Biochemist: The target is small ribosomal subunit protein uS15 from Thermus thermophilus: PITKEEKQKVIQEFARFPGDTGSTEVQVALLTLRINRLSEHLKVHKKDHHSHRGLLMMVGQRRRLLRYLQREDPERYRALIEKLGIRG

The starting binder is a nanobody, numbered sequentially along its chain: QVQLQESGGGLVQPGGSLRLSCAASGFISVISYLNWVRQAPGEGREWVSSISTFWGTTYYADSVKGRFTIARDNVKNTLYLLMDSLKSDDTAVYYCARTYLPDFDELGLFRSWGQGTQVTVSS

Modelled complex:
């Protein structure tokens, strides 16, 4: 669970314009934060298979968003993956 | 682009202390991790410690847990490693580096490596 304050920090960095809360960049960034938190959780709780399944689902969701962005705007896609250091 | 520069290394006796600094120039994403990695003579690089830029959560390799402290000063854009109770096994070049993922044992994911600073613990 990510708090409203936590979401706002990510939005401030990744928004494409003032007030942008829903662009693909923002969605991918918020999902990446959730993925990272769950990955950290699994370092401690290695046998939590439900959380591991959730992680795989979120990674899949992020991949689909990145493929969408890649098709729609390759320059934005390249900037986003470089900024986050990820591959779809 | 982020550039990282380590400093603060030196020669110390066993049981001594050092504080390493890593000055960052450029923007560091709120969802990244800052890391210390070391390389002893003739050996590969070994992850030492990490801090989450978002939550400030700290992580330590078992070999340094309880002796080393990682900290970040967001105002100065500087990462620190406070090393206490130093042992000869801690002799290495210490690097700071950035990652976006919490897979700290996957050094191929580390980016923006600095030049390193030498720490020598002599007996």
């Amino acid at each position: 669970p990510i708090t409203k304050e936590e979401k706002q920090k990510v939005i401030q960095e990744f928004a494409r314009f003032p007030g942008d809360t829903g662009s693909t960049e923002v969605q991918v960034a918020l999902l990446t934060l959730r993925i990272n938190r769950l990955s950290e959780h699994l370092k401690v709780h290695k046998k939590d298979h439900h959380s591991h399944r959730g992680l795989l689902m979120m990674v899949g969701q992020r991949r689909r968003l990145l493929r969408y962005l890649q098709r729609e705007d390759p320059e934005r896609y390249r900037a986003l993956i470089e900024k986050l250091g990820i591959r779809g | 682009q982020v550039q990282l520069q380590e400093s603060g290394g030196g020669l110390v006796q066993p049981g001594g202390s050092l504080r390493l600094s890593c000055a960052a120039s450029g923007f560091i994403s709120v969802i990244s991790y800052l890391n210390w990695v070391r390389q002893a003579p003739g050996e590969g690089r070994e992850w030492v410690s990490s801090i989450s830029t978002f939550w400030g959560t700290t992580y330590y390799a078992d070999s340094v847990k309880g002796r080393f402290t990682i900290a970040r000063d967001n105002v100065k854009n500087t990462l620190y490693l406070l090393m206490d109770s130093l042992k000869s096994d801690d002799t290495a070049v210490y690097y700071c580096a950035r990652t976006y993922l919490p897979d700290f044992d996957e050094l191929g994911l580390f980016r923006s490596w600095g030049q390193g600073t030498q720490v020598t613990v002599s007996s």

Structural biologist: Every structure and outcome here comes from comparing computed models of the complex, not from measurement.

Biochemist: Is predicted binding lower or higher after W55H?

Structural biologist: Far lower. The binder's Trp55, in CDR2, hydrogen-bonds to target Glu6 and lies against Leu33, Arg37 and Glu40. With histidine, the nanobody cannot be placed reliably on the target, so there are no new contacts to explain the loss. The starting design remains the incumbent, the best so far, on which the next mutant is built.

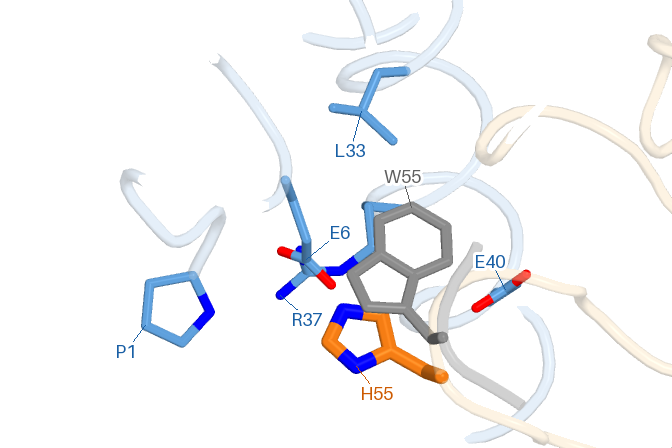
W55H, with the old side chain gray, the new one orange, and target residues including Glu6, Leu33, Arg37 and Glu40 blue. These views use one predicted model apiece and draw its polar contacts as dashes; a bond that most other predictions lack is treated as absent in the text.

Biochemist: True or false: S29N changes predicted binding very little.

Structural biologist: False; modelled binding deteriorates. Ser29 in CDR1 hydrogen-bonds to target Glu13, whereas asparagine turns to Phe14 and the backbone of Lys83. The binder's Trp55 and Tyr59 also lose their packing against target Glu40. The new contacts seem a poor exchange, and Ser29 stays.

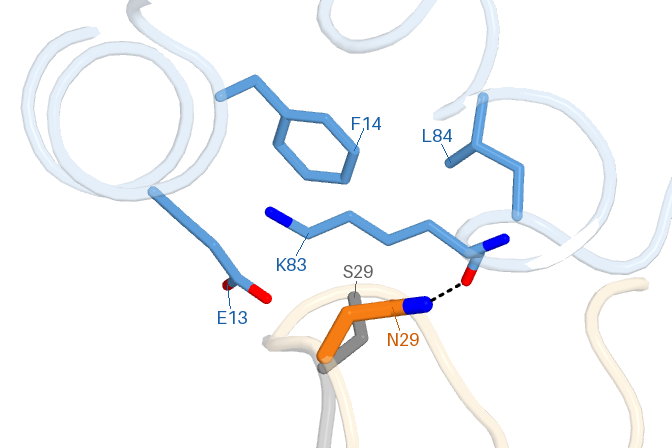
S29N beside target Glu13, Phe14, Lys83 and Leu84.

Biochemist: What would you expect from F54E?

Structural biologist: Expect much weaker binding. Phe54 in CDR2 rests against target Glu6, Lys9, Val10 and Leu33, and the mutant has no dependable binding arrangement. A carboxylate is probably costly to bury beside nonpolar residues, and Glu6 may repel it. The incumbent stands.

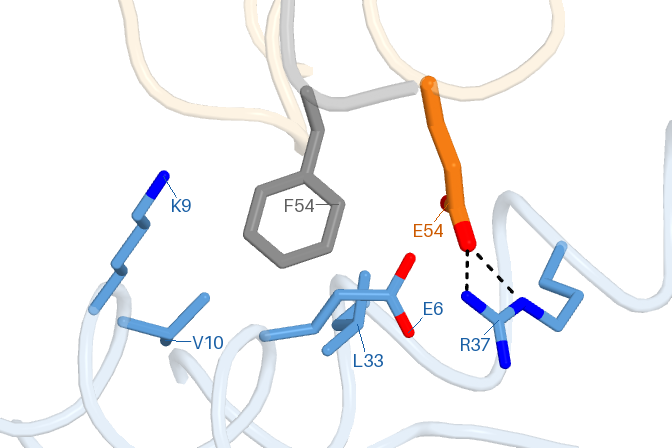
F54E with target Glu6, Lys9, Val10 and Leu33.

Biochemist: If we swap in P102E, does the modelled binder hold on any differently?

Structural biologist: Not really; the prediction is about the same. Pro102 in CDR3 touches target Asn36 and Ser39, while glutamate touches Ile35 and Ser39. Binder Tyr100 loses its backbone hydrogen bond to target Asn36, but new contacts elsewhere may compensate. Position 102 keeps its own backbone bond to target Lys43. The mutation is not retained.

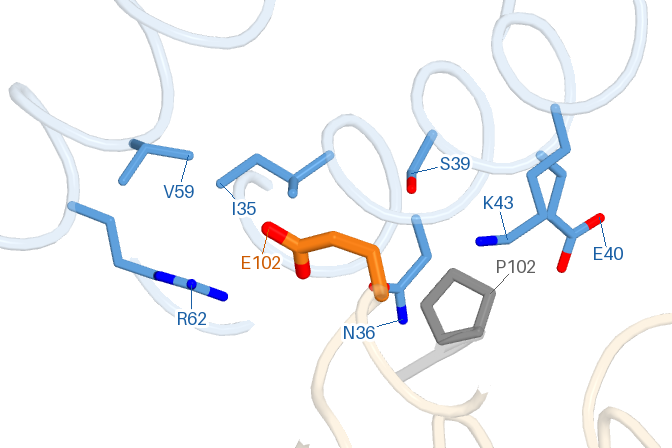
P102E among target Ile35, Asn36, Ser39 and Lys43.

Biochemist: Evaluate the effect of L101T on predicted affinity.

Structural biologist: Computed affinity increases. Leu101 in CDR3 only grazes target Asn36 and Ile86, and threonine just brushes Asn36. Neighboring Pro102 gains packing against target Lys43, while binder Trp55 loses it at target Glu40. The loop may settle differently, but the direct contacts explain little. This mutant becomes the incumbent.

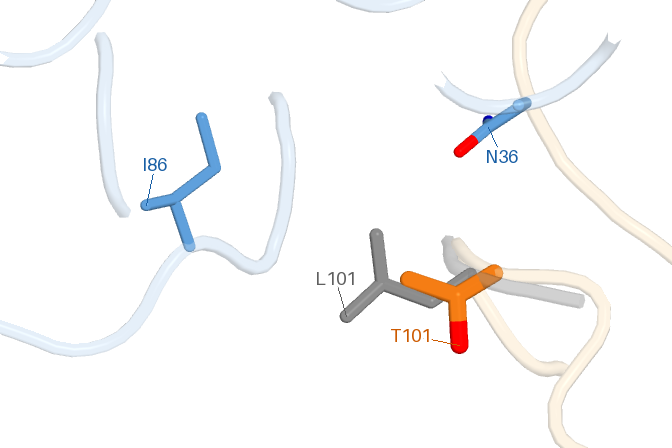
L101T near target Asn36 and Ile86.

Biochemist: Is predicted binding lower or higher after I31L+D105G?

Structural biologist: Neither; it is essentially the same. Ile31 in CDR1 sits against target Phe14, Ala29 and Leu33. Leucine keeps that hydrophobic patch covered, adding Thr32 and a backbone hydrogen bond to Asn36. Position 105 in CDR3 makes no lasting contact as either residue. The added contacts bring the pair no net gain, so the incumbent stays.

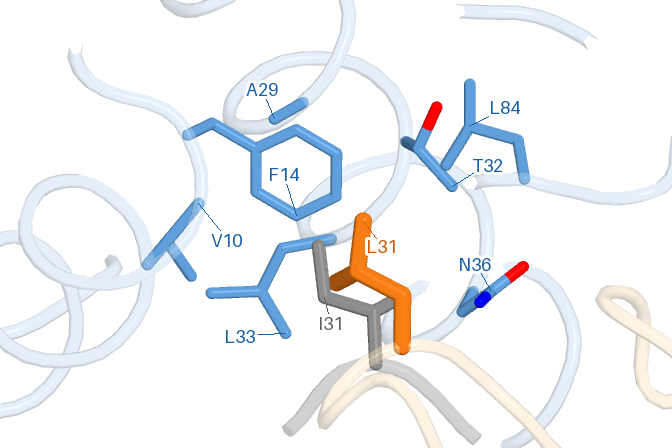
I31L against target Phe14, Ala29, Thr32, Leu33 and Asn36.

Biochemist: True or false: F54M+P102E makes little difference to predicted binding.

Structural biologist: False; computed binding worsens. Methionine keeps the phenylalanine's contacts with target Glu6, Lys9 and Leu33 but loses Val10. Binder Glu102 adds a hydrogen bond to target Ser39 and a salt bridge to Lys43. Since P102E alone is neutral in the starting design, I suspect the flexible methionine fits less well, though no mutant isolates it. Neither is kept.

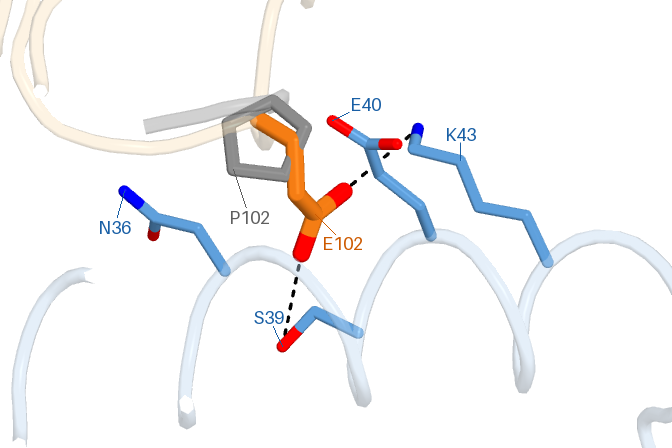
P102E facing target Asn36, Ser39, Glu40 and Lys43.

Biochemist: What would you expect if T101Y were applied?

Structural biologist: Expect roughly unchanged binding. Where threonine skims target Asn36, tyrosine hydrogen-bonds to the backbone of Gly85. Meanwhile, binder Ile31 loses target Leu33 and binder Pro102 loses target Ser39, which may cancel the gain. Thr101 stays.

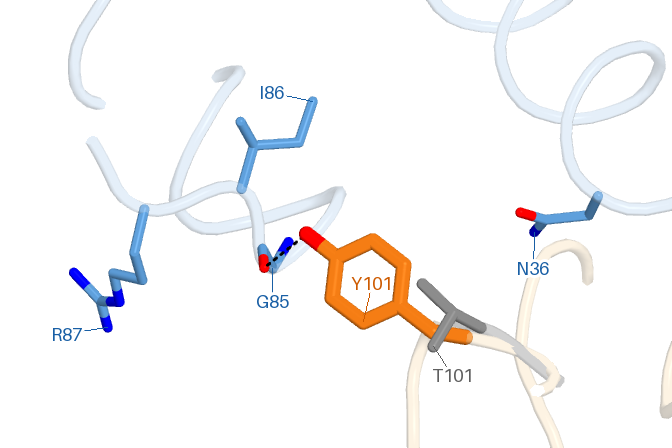
T101Y near target Asn36, Gly85, Ile86 and Arg87.

Biochemist: If we swap in I31L+W55S+Y100A, does the predicted hold change?

Structural biologist: Not really; it is modelled much as before. Leu31 again adds target Thr32. Ser55 gives up the tryptophan's packing against target Leu33 and Arg37. In CDR3, Ala100 loses the tyrosine's contact with target Leu84 but keeps Gly85 and the backbone bond to Asn36. Neither aromatic ring appears essential in this combination, so losing tryptophan may not be the whole explanation for W55H. The incumbent remains.

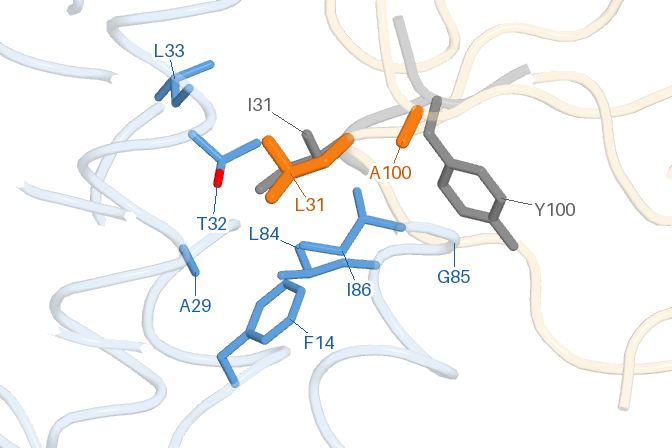
I31L+Y100A with target Phe14, Thr32, Leu33, Leu84 and Gly85.

Biochemist: Evaluate what I31L+F54I+Y100A does to predicted affinity.

Structural biologist: Modelled affinity increases. Leu31 and Ala100 make the contacts I just described. Ile54 keeps target Glu6 and Leu33 while releasing Lys9 and Val10. Elsewhere, the binder's Phe27, Val30 and Trp55 pick up target Lys83, Val10 and Asn36, respectively. Smaller side chains at 54 and 100 may let the loops seat better, but no single mutation can take the credit. All three enter the incumbent.

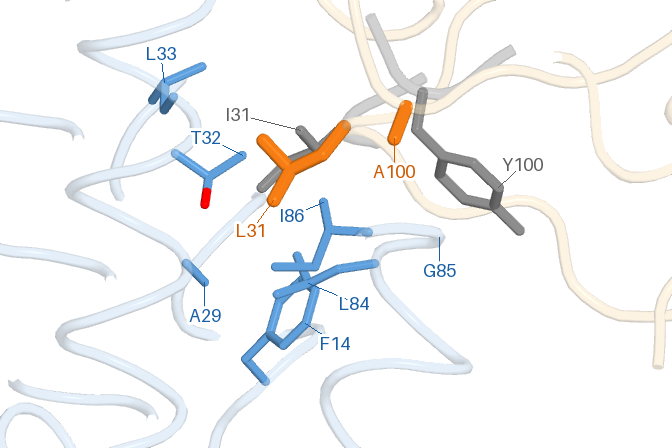
I31L+Y100A beside target Phe14, Ala29, Thr32, Leu33 and Gly85.

Biochemist: Is computed binding lower or higher after F27H+D103E?

Structural biologist: Neither; the prediction hardly moves. Phe27 in CDR1 leans on target Glu13 and Lys83, and histidine trades that packing for a hydrogen bond to Glu13. In CDR3, either acidic residue at 103 only grazes target Lys43. A salt bridge appears between binder Asp105 and that lysine, without overall benefit. Both mutations are set aside.

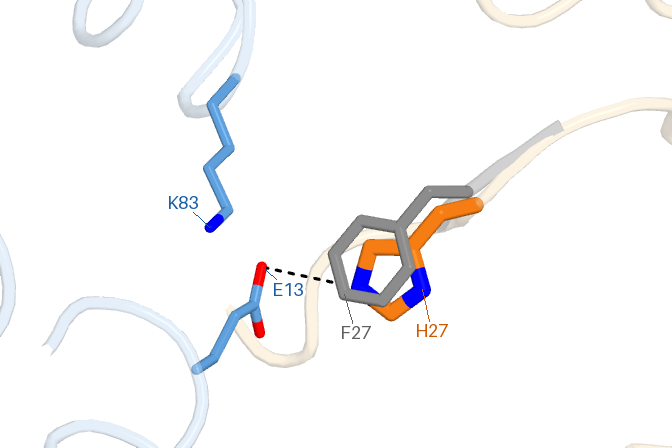
F27H beside target Glu13 and Lys83.

Biochemist: True or false: compared with the incumbent, F27W+Y59H+P102N changes predicted binding very little.

Structural biologist: True. Trp27 loses target Lys83 and scarcely reaches Glu13. His59 in CDR2 preserves the tyrosine's hydrogen bond to target Glu40, with its packing shifted to Lys43. Asn102 keeps the backbone bond to target Lys43 and adds a hydrogen bond to Ser39. Gains and losses plausibly balance, and the incumbent stands.

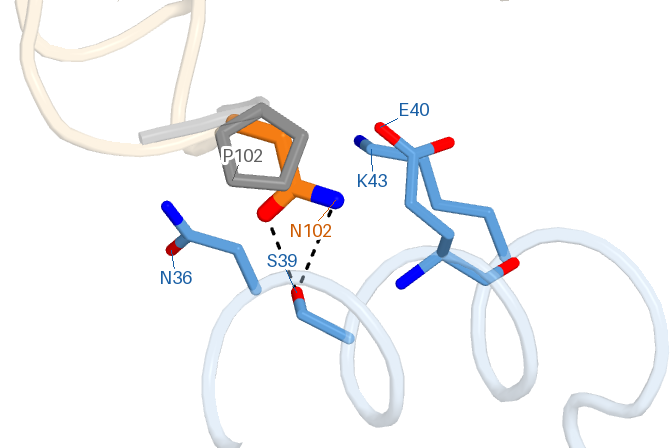
P102N with target Asn36, Ser39, Glu40 and Lys43.

Biochemist: What would you expect from W55S+D105G?

Structural biologist: Expect slightly stronger binding, probably. In the incumbent, Trp55 hydrogen-bonds to target Glu6 and covers Leu33, Asn36, Arg37 and Glu40; serine merely brushes Glu6 and Arg37. Binder position 105 has no stable contact before or after, and Pro102 loses its backbone bond to target Lys43. These contacts do not explain the small gain. Both mutations carry forward.

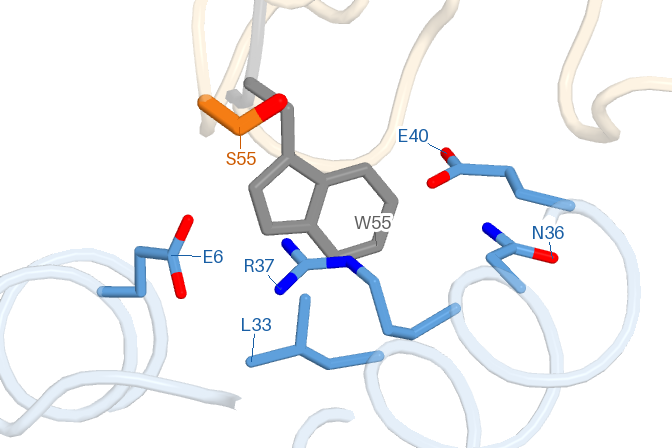
W55S with target Glu6, Leu33, Asn36, Arg37 and Glu40.

Biochemist: With A100S swapped in, does the modelled binder hold on any differently?

Structural biologist: Not really; the predicted hold is similar. Serine retains alanine's contacts with target Asn36 and Gly85 and adds hydrogen bonds to the backbone of Leu84 and Gly85. Those may only repay the cost of taking its hydroxyl out of water. Ala100 stays.

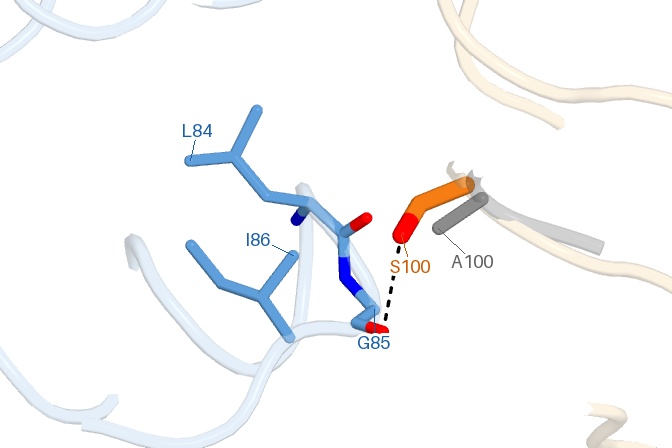
A100S beside target Leu84, Gly85 and Ile86.

Biochemist: Evaluate the effect of S29K+I54V on computed affinity.

Structural biologist: Predicted affinity decreases. Lys29 abandons the serine's hydrogen bond to target Glu13 for the backbone of Glu82, and binder Val30 loses both target Val10 and its backbone bond to Glu13. Val54 keeps the isoleucine's contacts with target Glu6 and Leu33, adding a backbone bond to Lys9. The resemblance to S29N points toward a disturbed CDR1, though the valine may contribute. The incumbent stays.

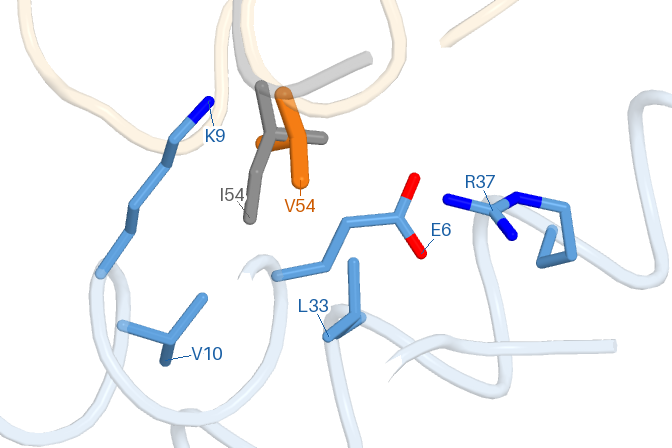
I54V with target Glu6, Lys9, Val10 and Leu33.

Biochemist: Is predicted binding lower or higher after E106N?

Structural biologist: Higher. Neither glutamate nor asparagine at this CDR3 position makes a persistent contact with the target, so contacts offer no explanation. Removing the charge might alter the loop's shape or its longer-range electrostatics. This mutant becomes the incumbent.

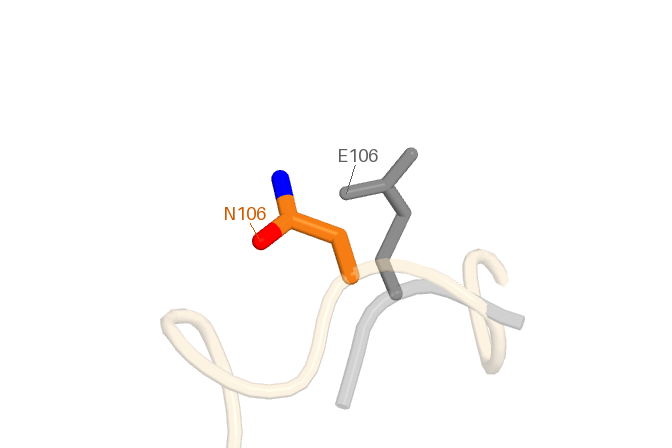
E106N, with no target residue near enough to be drawn.

Biochemist: Which design comes out best overall?

Structural biologist: The one carrying I31L+F54I+W55S+Y100A+L101T+D105G+E106N. It is predicted to bind far better than the start, with a confidently modelled interface: QVQLQESGGGLVQPGGSLRLSCAASGFISVLSYLNWVRQAPGEGREWVSSISTISGTTYYADSVKGRFTIARDNVKNTLYLLMDSLKSDDTAVYYCARTATPDFGNLGLFRSWGQGTQVTVSS

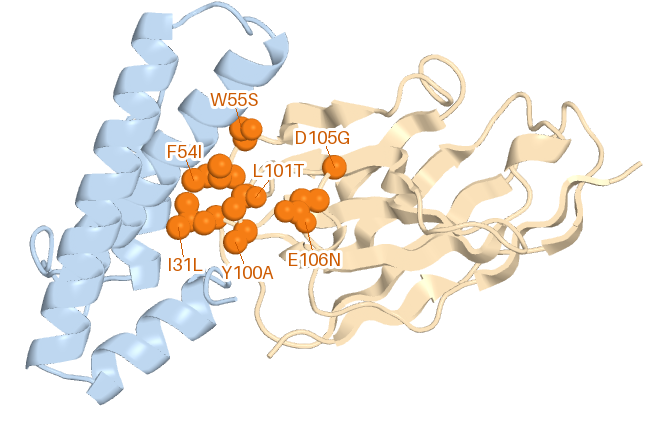
The whole final complex, with the target pale blue, the binder pale orange and side chains that differ from the start as orange spheres.

Biochemist: So what does this target want from a binder?

Structural biologist: The predictions favor nonpolar side chains against its helices: binder Leu31 on target Phe14, Ala29, Thr32 and Leu33, and binder Ile54 on target Glu6 and Leu33. In CDR1, they favor a small hydrogen-bonding serine at 29, which joins the backbone of Val30 in holding target Glu13, with binder Phe27 packed alongside.

The binder's Tyr33 and Tyr59 hydrogen-bond to target Glu40, and its Phe104 rests against target Lys43, although positions 33 and 104 are never varied. Binder positions 100 and 102 use their backbones to reach target Asn36 and Lys43, which may be why they accept several side chains. Small residues suffice at binder positions 55 and 100 in these combinations, and the models prefer threonine over leucine at 101 and asparagine over glutamate at 106, for unclear reasons.

The predictions argue against glutamate at 54, histidine at 55 and longer residues at 29 that give up target Glu13, and less certainly against methionine at 54. They also caution against choosing a mutation just for an extra hydrogen bond or salt bridge, since those repeatedly appear here without improving computed binding.